The target is a carrier domain-containing protein from Streptomyces, and the sequence used here may represent just one of its domains. Its site is a mostly helical surface, with adjoining loops, where acidic residues border a hydrophobic patch.

Target sequence: MSEISDLPMLPTKQELHVWLTQVVADYLGNPPDALDPAKPLAEAGLDSVYALSICGEIEETLDVAVEPTLAWDHPSIDAITDHLHGIISTR

Starting design, an 88-residue minibinder: GEEDDEERRERLKRRFRRIARMLVRLFRRLMREAERGDLSSEEIFRFKEILRDIMAKAPQIDDEEIKEIMEDVADDFERKLDRLIAAR

Predicted complex (target, then binder):
């Protein structure tokens, strides 16, 4: 709980970006400021199993549906953030 | 302490439940694509890669119950995938 920031009901893109960076960093065991948000997640060391777990965490936190292929379709923190913000902005 | 270990164990359980849920959904997608004649070698390979990654992570888990569940889920889906491929 205390290691990852809570999101407000209608988060800004920047708030989503900060949150998602923290989530990915926790899975990788890195500090968030060590991540390159434009780098493909597979190149940053995020394996396919963790990619699936992140989908589940996104759905639970944001109360949205995402495809299990999310990290293949949107392969960076920047790309996932843009996609999620698009979903939230149109719901 | 024991509370820190219990929190870690619960976090690990939550992560695997998420993985299992997404794996079920991904396999249902593969089934639909197979029925449409659209199931590709790339999609099959990706699904097999996920199952291999689960099996690779299982020995690293220091909770025997979770480890066994991970291995059982991966084995079950491997069999399901083999049957799906054989039926197309």
């Amino acid at each position: 709980m205390s290691e990852i920031s809570d999101l407000p009901m209608l988060p800004t893109k920047q708030e989503l970006h900060v949150w998602l960076t923290q989530v990915v960093a926790d899975y990788l065991g890195n500090p968030p400021d060590a991540l390159d948000p434009a780098k493909p997640l597979a190149e940053a060391g995020l394996d396919s199993v963790y990619a699936l777990s992140i989908c589940g965490e996104i759905e639970e936190t944001l109360d949205v549906a995402v495809e299990p292929t999310l990290a293949w379709d949107h392969p960076s923190i920047d790309a996932i953030t843009d996609h999620l913000h698009g979903i939230i902005s149109t719901r | 302490g024991e509370e820190d270990d219990e929190e870690r164990r619960e976090r690990l359980k939550r992560r695997f439940r998420r993985i299992a849920r997404m794996l079920v959904r991904l396999f249902r997608r593969l089934m639909r694509e197979a029925e449409r004649g659209d199931l590709s070698s790339e999609e099959i390979f990706r699904f097999k890669e996920i199952l291999r990654d689960i099996m690779a992570k299982a020995p690293q888990i220091d909770d025997e119950e979770i480890k066994e569940i991970m291995e059982d889920v991966a084995d079950d889906f491997e069999r399901k995938l083999d049957r799906l491929i054989a039926a197309r």

All structures, and all judgments of whether a mutation helps, harms or preserves binding, are computed rather than measured.

The target's V49, L52, C55, P68 and W72 form the hydrophobic patch, with D26, D47, E57, E59, E60 and E67 around it. The binder's first helix lays I19, M22 and L26 on the patch and pairs R15, R18, R21, R25 and R29 with the acids. Its second helix contributes R46, I50, D53, I54 and K57. Every mutation is on the binder, and each candidate is built from and compared with the incumbent, the best design so far.

The first candidate modifies the binder through K57W, and its predicted affinity for the target falls. On the second helix, K57 forms a salt bridge with the target's D47 while lying against V49 and Y50. Lysine suits such a boundary because it has a hydrocarbon stem and a charged tip. Tryptophan trades the charge for rigid bulk, which may be why this candidate has no reliably predicted position on the target.

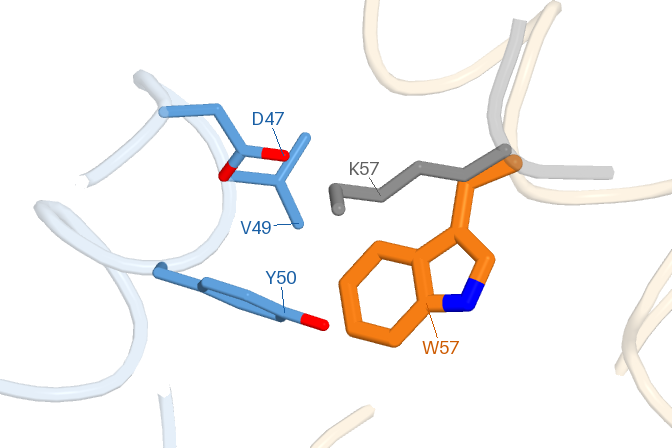
K57W beside target D47, V49 and Y50, with the old side chain in gray, the new one in orange and target residues in blue. Throughout, dashed lines are the polar contacts of just the one model drawn; the text follows the consensus of the predictions, so the two can differ.

Taken alone, the R25E variant is predicted to bind about as tightly as the incumbent. R25, on the first helix, pairs with the target's E59 and hydrogen-bonds to the backbone of V66, whereas glutamate only grazes P68. New packing of binder M22 on target G56, and of binder L23 on target L52, may offset the loss. The arginine's polar contacts appear dispensable, but the mutation is not kept.

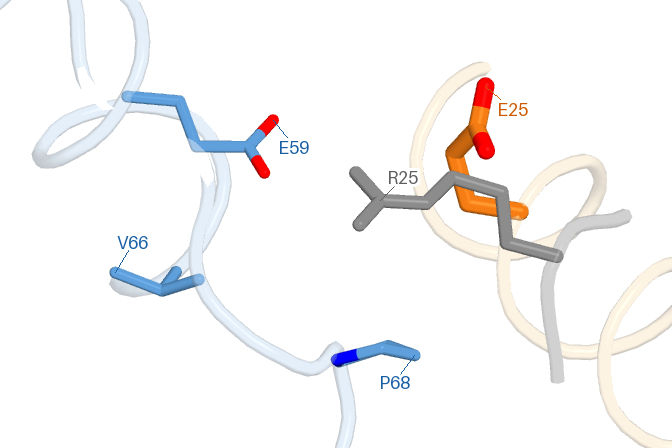
R25E with target E59, V66 and P68.

There is reason to expect that R18K makes binding weaker. R18, on the first helix, rests against the target's G56, E57 and E60 and forms salt bridges with those glutamates. Lysine preserves the bridges but not the packing. Binder R21 also loses target E59 and binder M22 loses target P68, although binder L23 gains target L52. Positive charge alone seems insufficient at position 18.

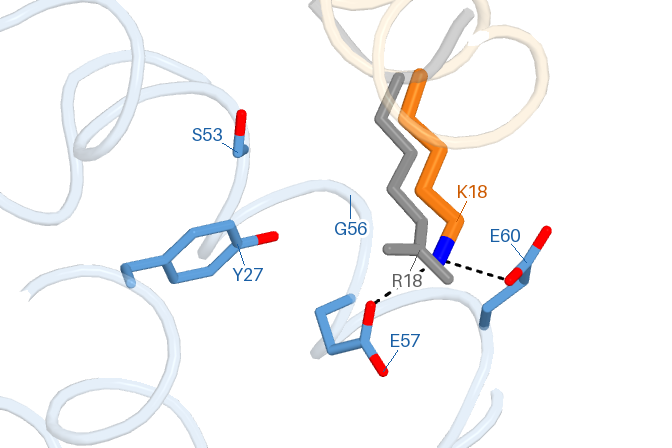
R18K with target Y27, S53, G56, E57 and E60.

Think of M22G/D53Q as a predicted downgrade to binding. M22 sits in the middle of the interface against the target's L52, C55, E59 and P68, while D53, on the second helix, hydrogen-bonds to target S48. The candidate cannot be placed with confidence. Stripping away a central hydrophobic side chain and putting flexible glycine in a helix is a plausible cause, but the two mutations are not tested separately.

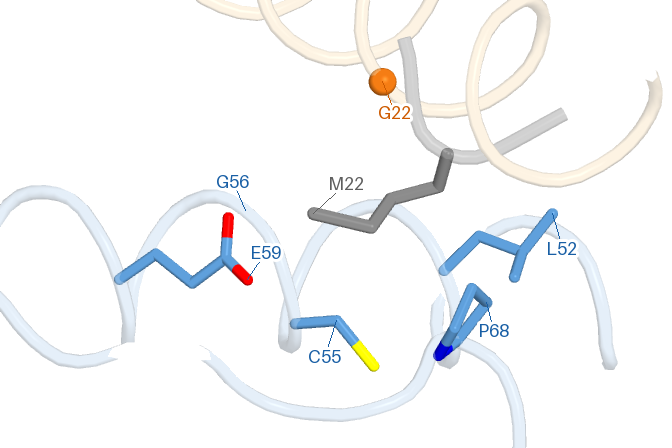
M22G, with the variant laid onto the earlier design's pose, near target L52, C55, E59 and P68.

With R25F as the modification, predicted affinity falls sharply. Phenylalanine cannot reproduce the arginine's bonds to target E59 and the V66 backbone, and no dependable complex emerges. Since glutamate gives up those same bonds at little cost, the ring's bulk or hydrophobicity is the likelier problem.

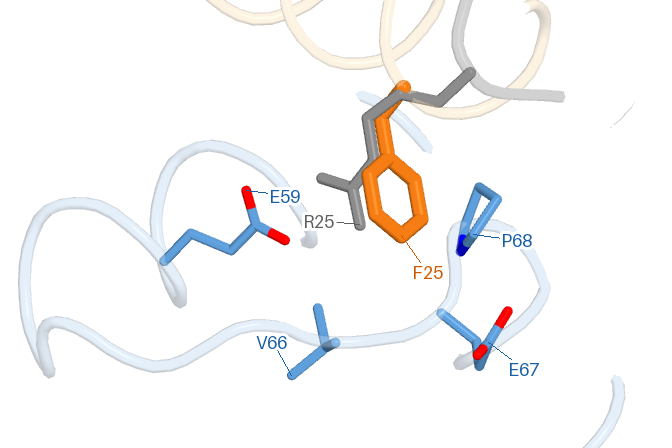
R25F with target E59, V66, E67 and P68.

On its own, the M22R variant is expected to bind far less tightly than the incumbent. Methionine fits against the target's nonpolar L52, C55 and P68, and with arginine the binding arrangement becomes uncertain. Although target E59 is close, it probably cannot repay the cost of burying a charged group on this patch.

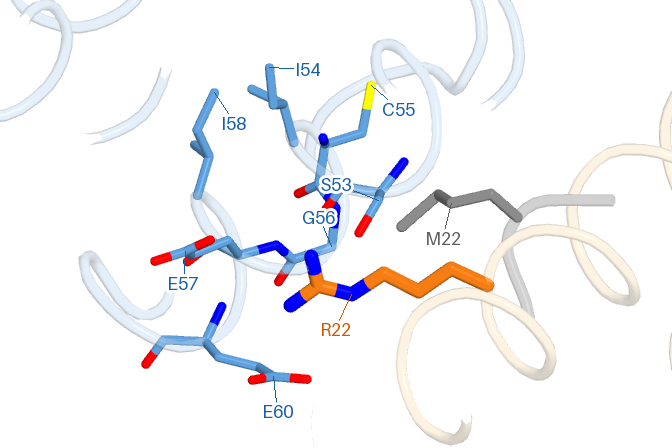
M22R, with the variant laid onto the earlier design's pose, near target S53, C55, G56, E57 and E60.

The expectation for R25W is much weaker binding. An indole replaces the arginine that reaches target E59 and V66, and the binder again lacks a trustworthy placement. Together with phenylalanine, this suggests that position 25 accommodates a flexible polar side chain of either charge far more readily than a large aromatic one.

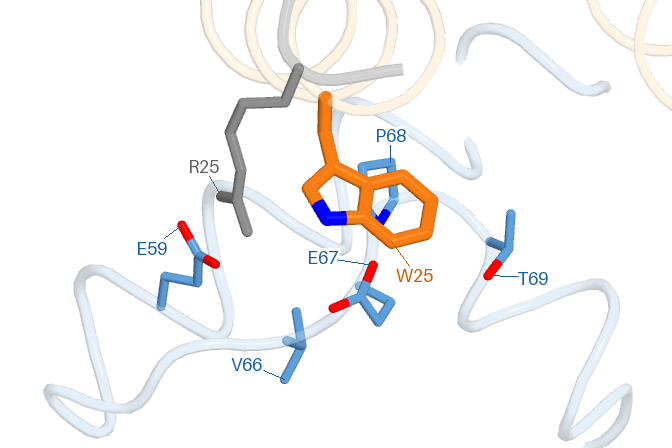
R25W, with the variant laid onto the earlier design's pose, near target E59, V66, E67, P68 and T69.

Regard R46M as a roughly neutral mutation for predicted binding. R46, on the second helix, leans on the target's W72 without forming a salt bridge. Methionine keeps that contact and adds target T69, while binder M22 loses target P68. A long side chain seems adequate here with or without a charge. The starting design remains the incumbent.

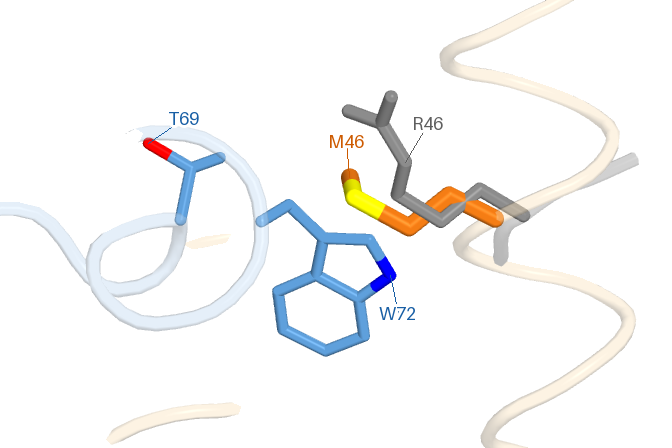
R46M with target T69 and W72.

It is through R18F that the binder is next modified, and its predicted affinity rises substantially. Phenylalanine gives up the salt bridges to target E57 and E60, yet still lies against both residues and G56, and extends to S53. Glycine leaves an open spot on a helix surface, which a flat ring is well shaped to cover.

The neighbors adjust too. Binder R14 now pairs with target E57 and E60, and binder L23 meets target L52, while binder R21 releases target E60. The gain plausibly comes from a division of labor, with the ring supplying packing and R14 serving the acids. R18F is carried forward in the new incumbent.

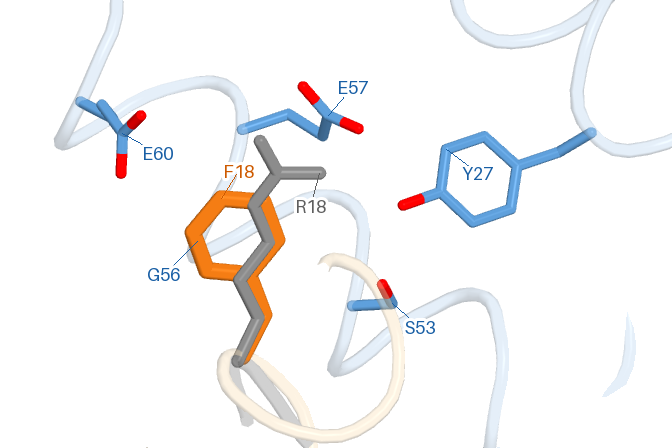
R18F with target Y27, S53, G56, E57 and E60.

Taken alone, the R15V variant is predicted to bind less tightly than this incumbent. R15, on the first helix, engages the target's D26 through a salt bridge and a hydrogen bond to its backbone, rests on Y27, and makes a backbone hydrogen bond with S53. Valine merely brushes S53, apparently lacking both the reach and the charge to hold this edge of the site.

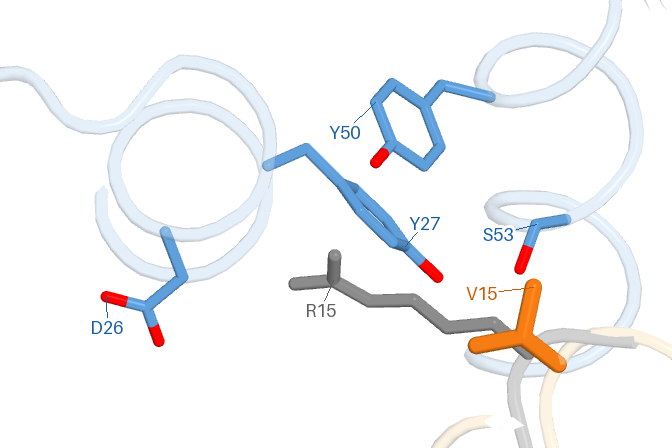
R15V with target D26, Y27, Y50 and S53.

There is reason to expect that I19R/R21F makes binding far weaker. In the incumbent, I19 sits against the target's V49 and S53, and R21 pairs with target E59. The candidate puts a charge into a packed position and removes one beside an acid, and no convincing bound arrangement results. Either mutation could be responsible.

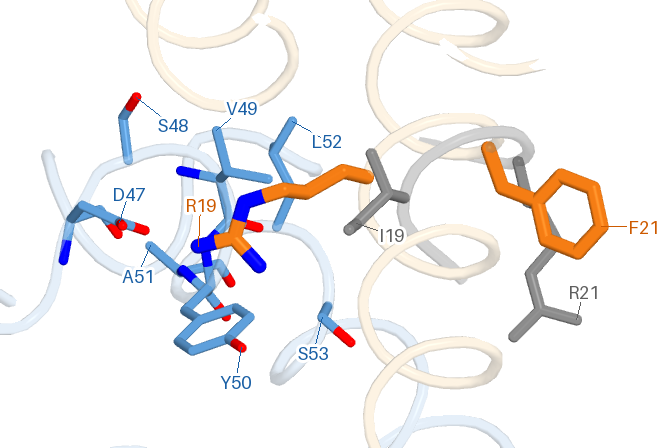
I19R/R21F, with the variant laid onto the earlier design's pose, near target S48, V49, Y50, L52 and S53.

Think of I50Q as a major downgrade to modelled binding. I50 seats the second helix on the target's L52 and W72, whereas glutamine finds no lasting contact. The binder shifts, breaking the salt bridges from R14 to target E57 and E60 and from R15 to target D26. Those losses on the other helix suggest that this hydrophobic contact helps align the whole interface.

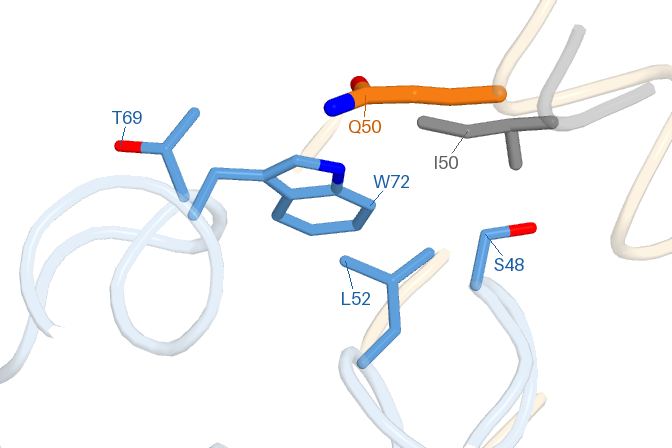
I50Q with target S48, L52, T69 and W72.

When the binder is modified through R14K, its predicted affinity holds about steady. Lysine keeps the salt bridge to target E57 but lets go of E60. Reaching both glutamates from this first-helix position therefore seems unnecessary. With no clear gain, the incumbent retains R14.

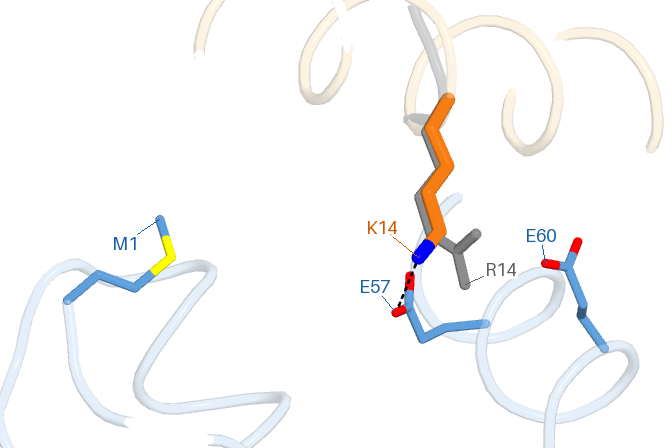
R14K with target M1, E57 and E60.

By itself, the F18H variant is expected to bind less tightly than the incumbent. Histidine covers the same target residues, S53, G56, E57 and E60, and adds a hydrogen bond to E60, while binder R14 loses its bridge to that acid. The contacts do not readily explain the decline, since R14K loses the same bridge harmlessly. A smaller, more polar ring may simply cover this surface less effectively.

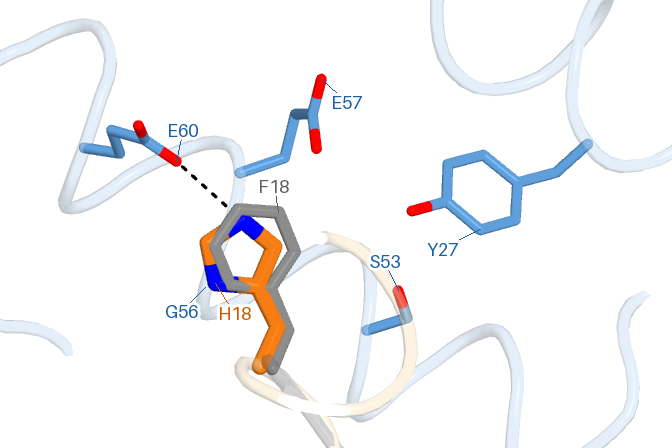
F18H with target Y27, S53, G56, E57 and E60.

R15M/M22E can be expected to make binding much weaker. The hold of R15 on target D26, Y27 and S53 disappears, as does the packing of M22 on target L52, C55 and P68. The binder adopts a different pose in which neither new residue consistently touches the target. Both positions are sensitive in single mutants, so both changes may contribute.

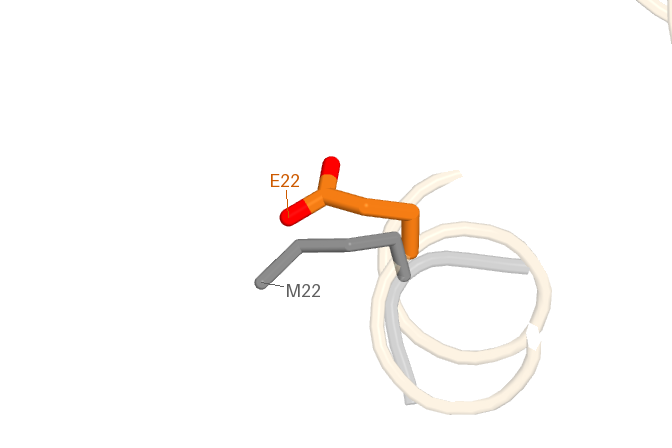
M22E, with the old binder laid onto the new pose and no target residue close enough to be drawn.

Consider F18E/L26I a steep downgrade to predicted binding. The ring lying across target S53, G56, E57 and E60 becomes an acid, and the leucine on target P68 becomes a beta-branched isomer. How this candidate would sit is unresolved. Repulsion from the target's glutamates is a reasonable explanation, though a contribution from L26I cannot be excluded.

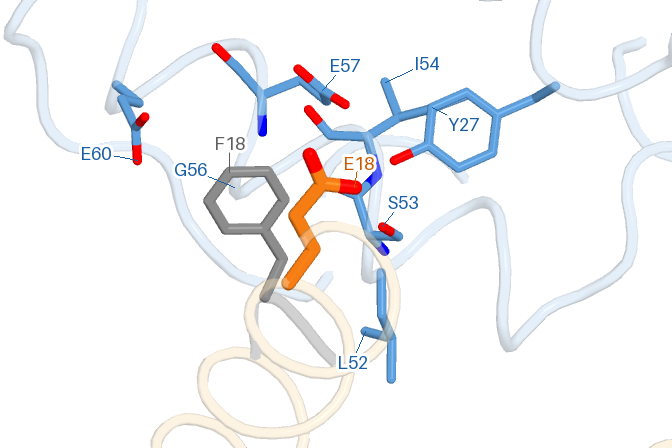
F18E, with the variant laid onto the earlier design's pose, near target Y27, S53, G56, E57 and E60.

The binder is next altered through R14M/R15Q, and its computed affinity drops a long way. These neighboring arginines supply the salt bridges to target E57 and E60 and to target D26, respectively. Both replacements are neutral, and the candidate has no well-defined place on the target. This stretch of the first helix probably needs positive charge, although the loss cannot be apportioned between the mutations.

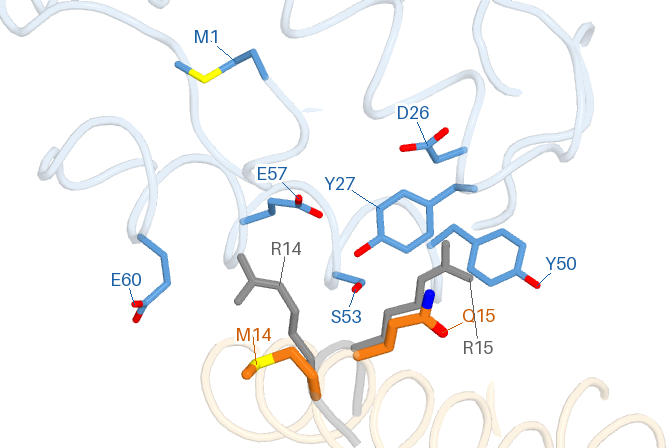
R14M/R15Q with target D26, Y27, Y50, S53, E57 and E60.

Taken as a pair, L26E/E49M gives a variant predicted to bind far less tightly than the incumbent. L26 rests on the target's P68, while the binder's E49, on the second helix, only skims target S48. No reliable complex is obtained. Glutamate at position 26 would face a nonpolar proline next to the target's acidic E67, a likely mismatch, but its effect is not isolated from that of E49M.

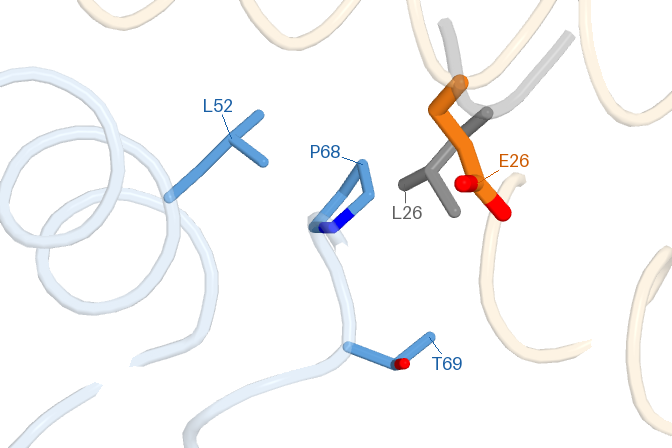
L26E with target L52, P68 and T69.

There is reason to expect that I19T/D53Q makes binding stronger. Where isoleucine touches target V49 and S53, threonine packs against V49 and L52 and hydrogen-bonds to the V49 backbone. Glutamine at binder position 53 keeps the hydrogen bond to target S48, adds one to its backbone and packs against it. Binder R15 also gains packing and a hydrogen bond with target Y50, while binder R14 loses target E60.

Threonine keeps a branched shape while adding a hydroxyl, and glutamine offers a longer reach and a hydrogen-bond donor that aspartate lacks. Both plausibly suit the backbone here, and neither can take sole credit. The earlier decline with M22G/D53Q now looks more likely to stem from the glycine, though the background differs. Both mutations are kept.

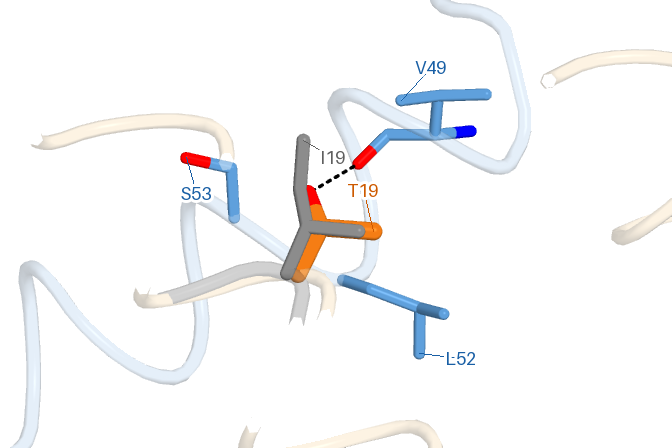
I19T with target V49, L52 and S53.

The best design overall is R18F/I19T/D53Q. It is predicted to bind far better than the starting design, and its interface is modelled with confidence.

Final sequence: GEEDDEERRERLKRRFRFTARMLVRLFRRLMREAERGDLSSEEIFRFKEILRQIMAKAPQIDDEEIKEIMEDVADDFERKLDRLIAAR

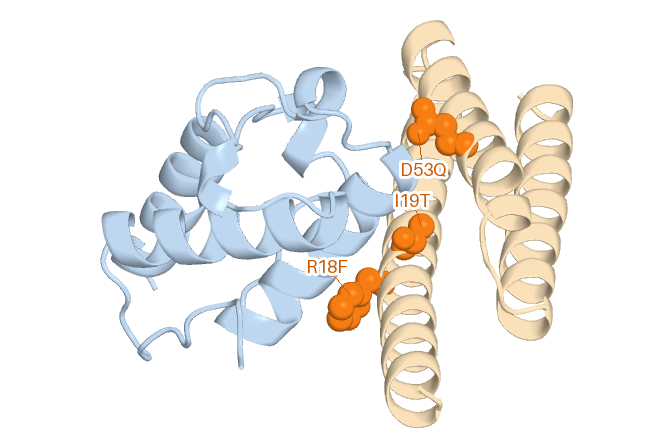
The whole final complex, with the target in pale blue, the binder in pale orange and the side chains that differ from the start, R18F/I19T/D53Q, as orange spheres.

The predictions favor a binder with a hydrophobic center: M22 on the target's L52, C55 and P68, and I50 on its L52 and W72, supported by binder L23, L26 and I54. At position 18 they prefer phenylalanine over target G56, despite the surrounding acids. Near target S48 and V49 they favor T19 and Q53 together, neutral polar side chains that both pack and hydrogen-bond to the backbone.

Around that center, the favored design presents long, positively charged side chains, notably R15 toward target D26 and K57 toward target D47. Arginine or lysine serves at position 14 opposite target E57, and arginine or methionine at position 46 against target W72. Binder R21 and R29 also meet acids, though their individual value is untested.

The predictions argue against charge at position 22, a polar replacement for I50, large aromatics at 25 or 57, a short hydrophobic side chain at 15, lysine or histidine at 18, and neutralizing 14 and 15 together.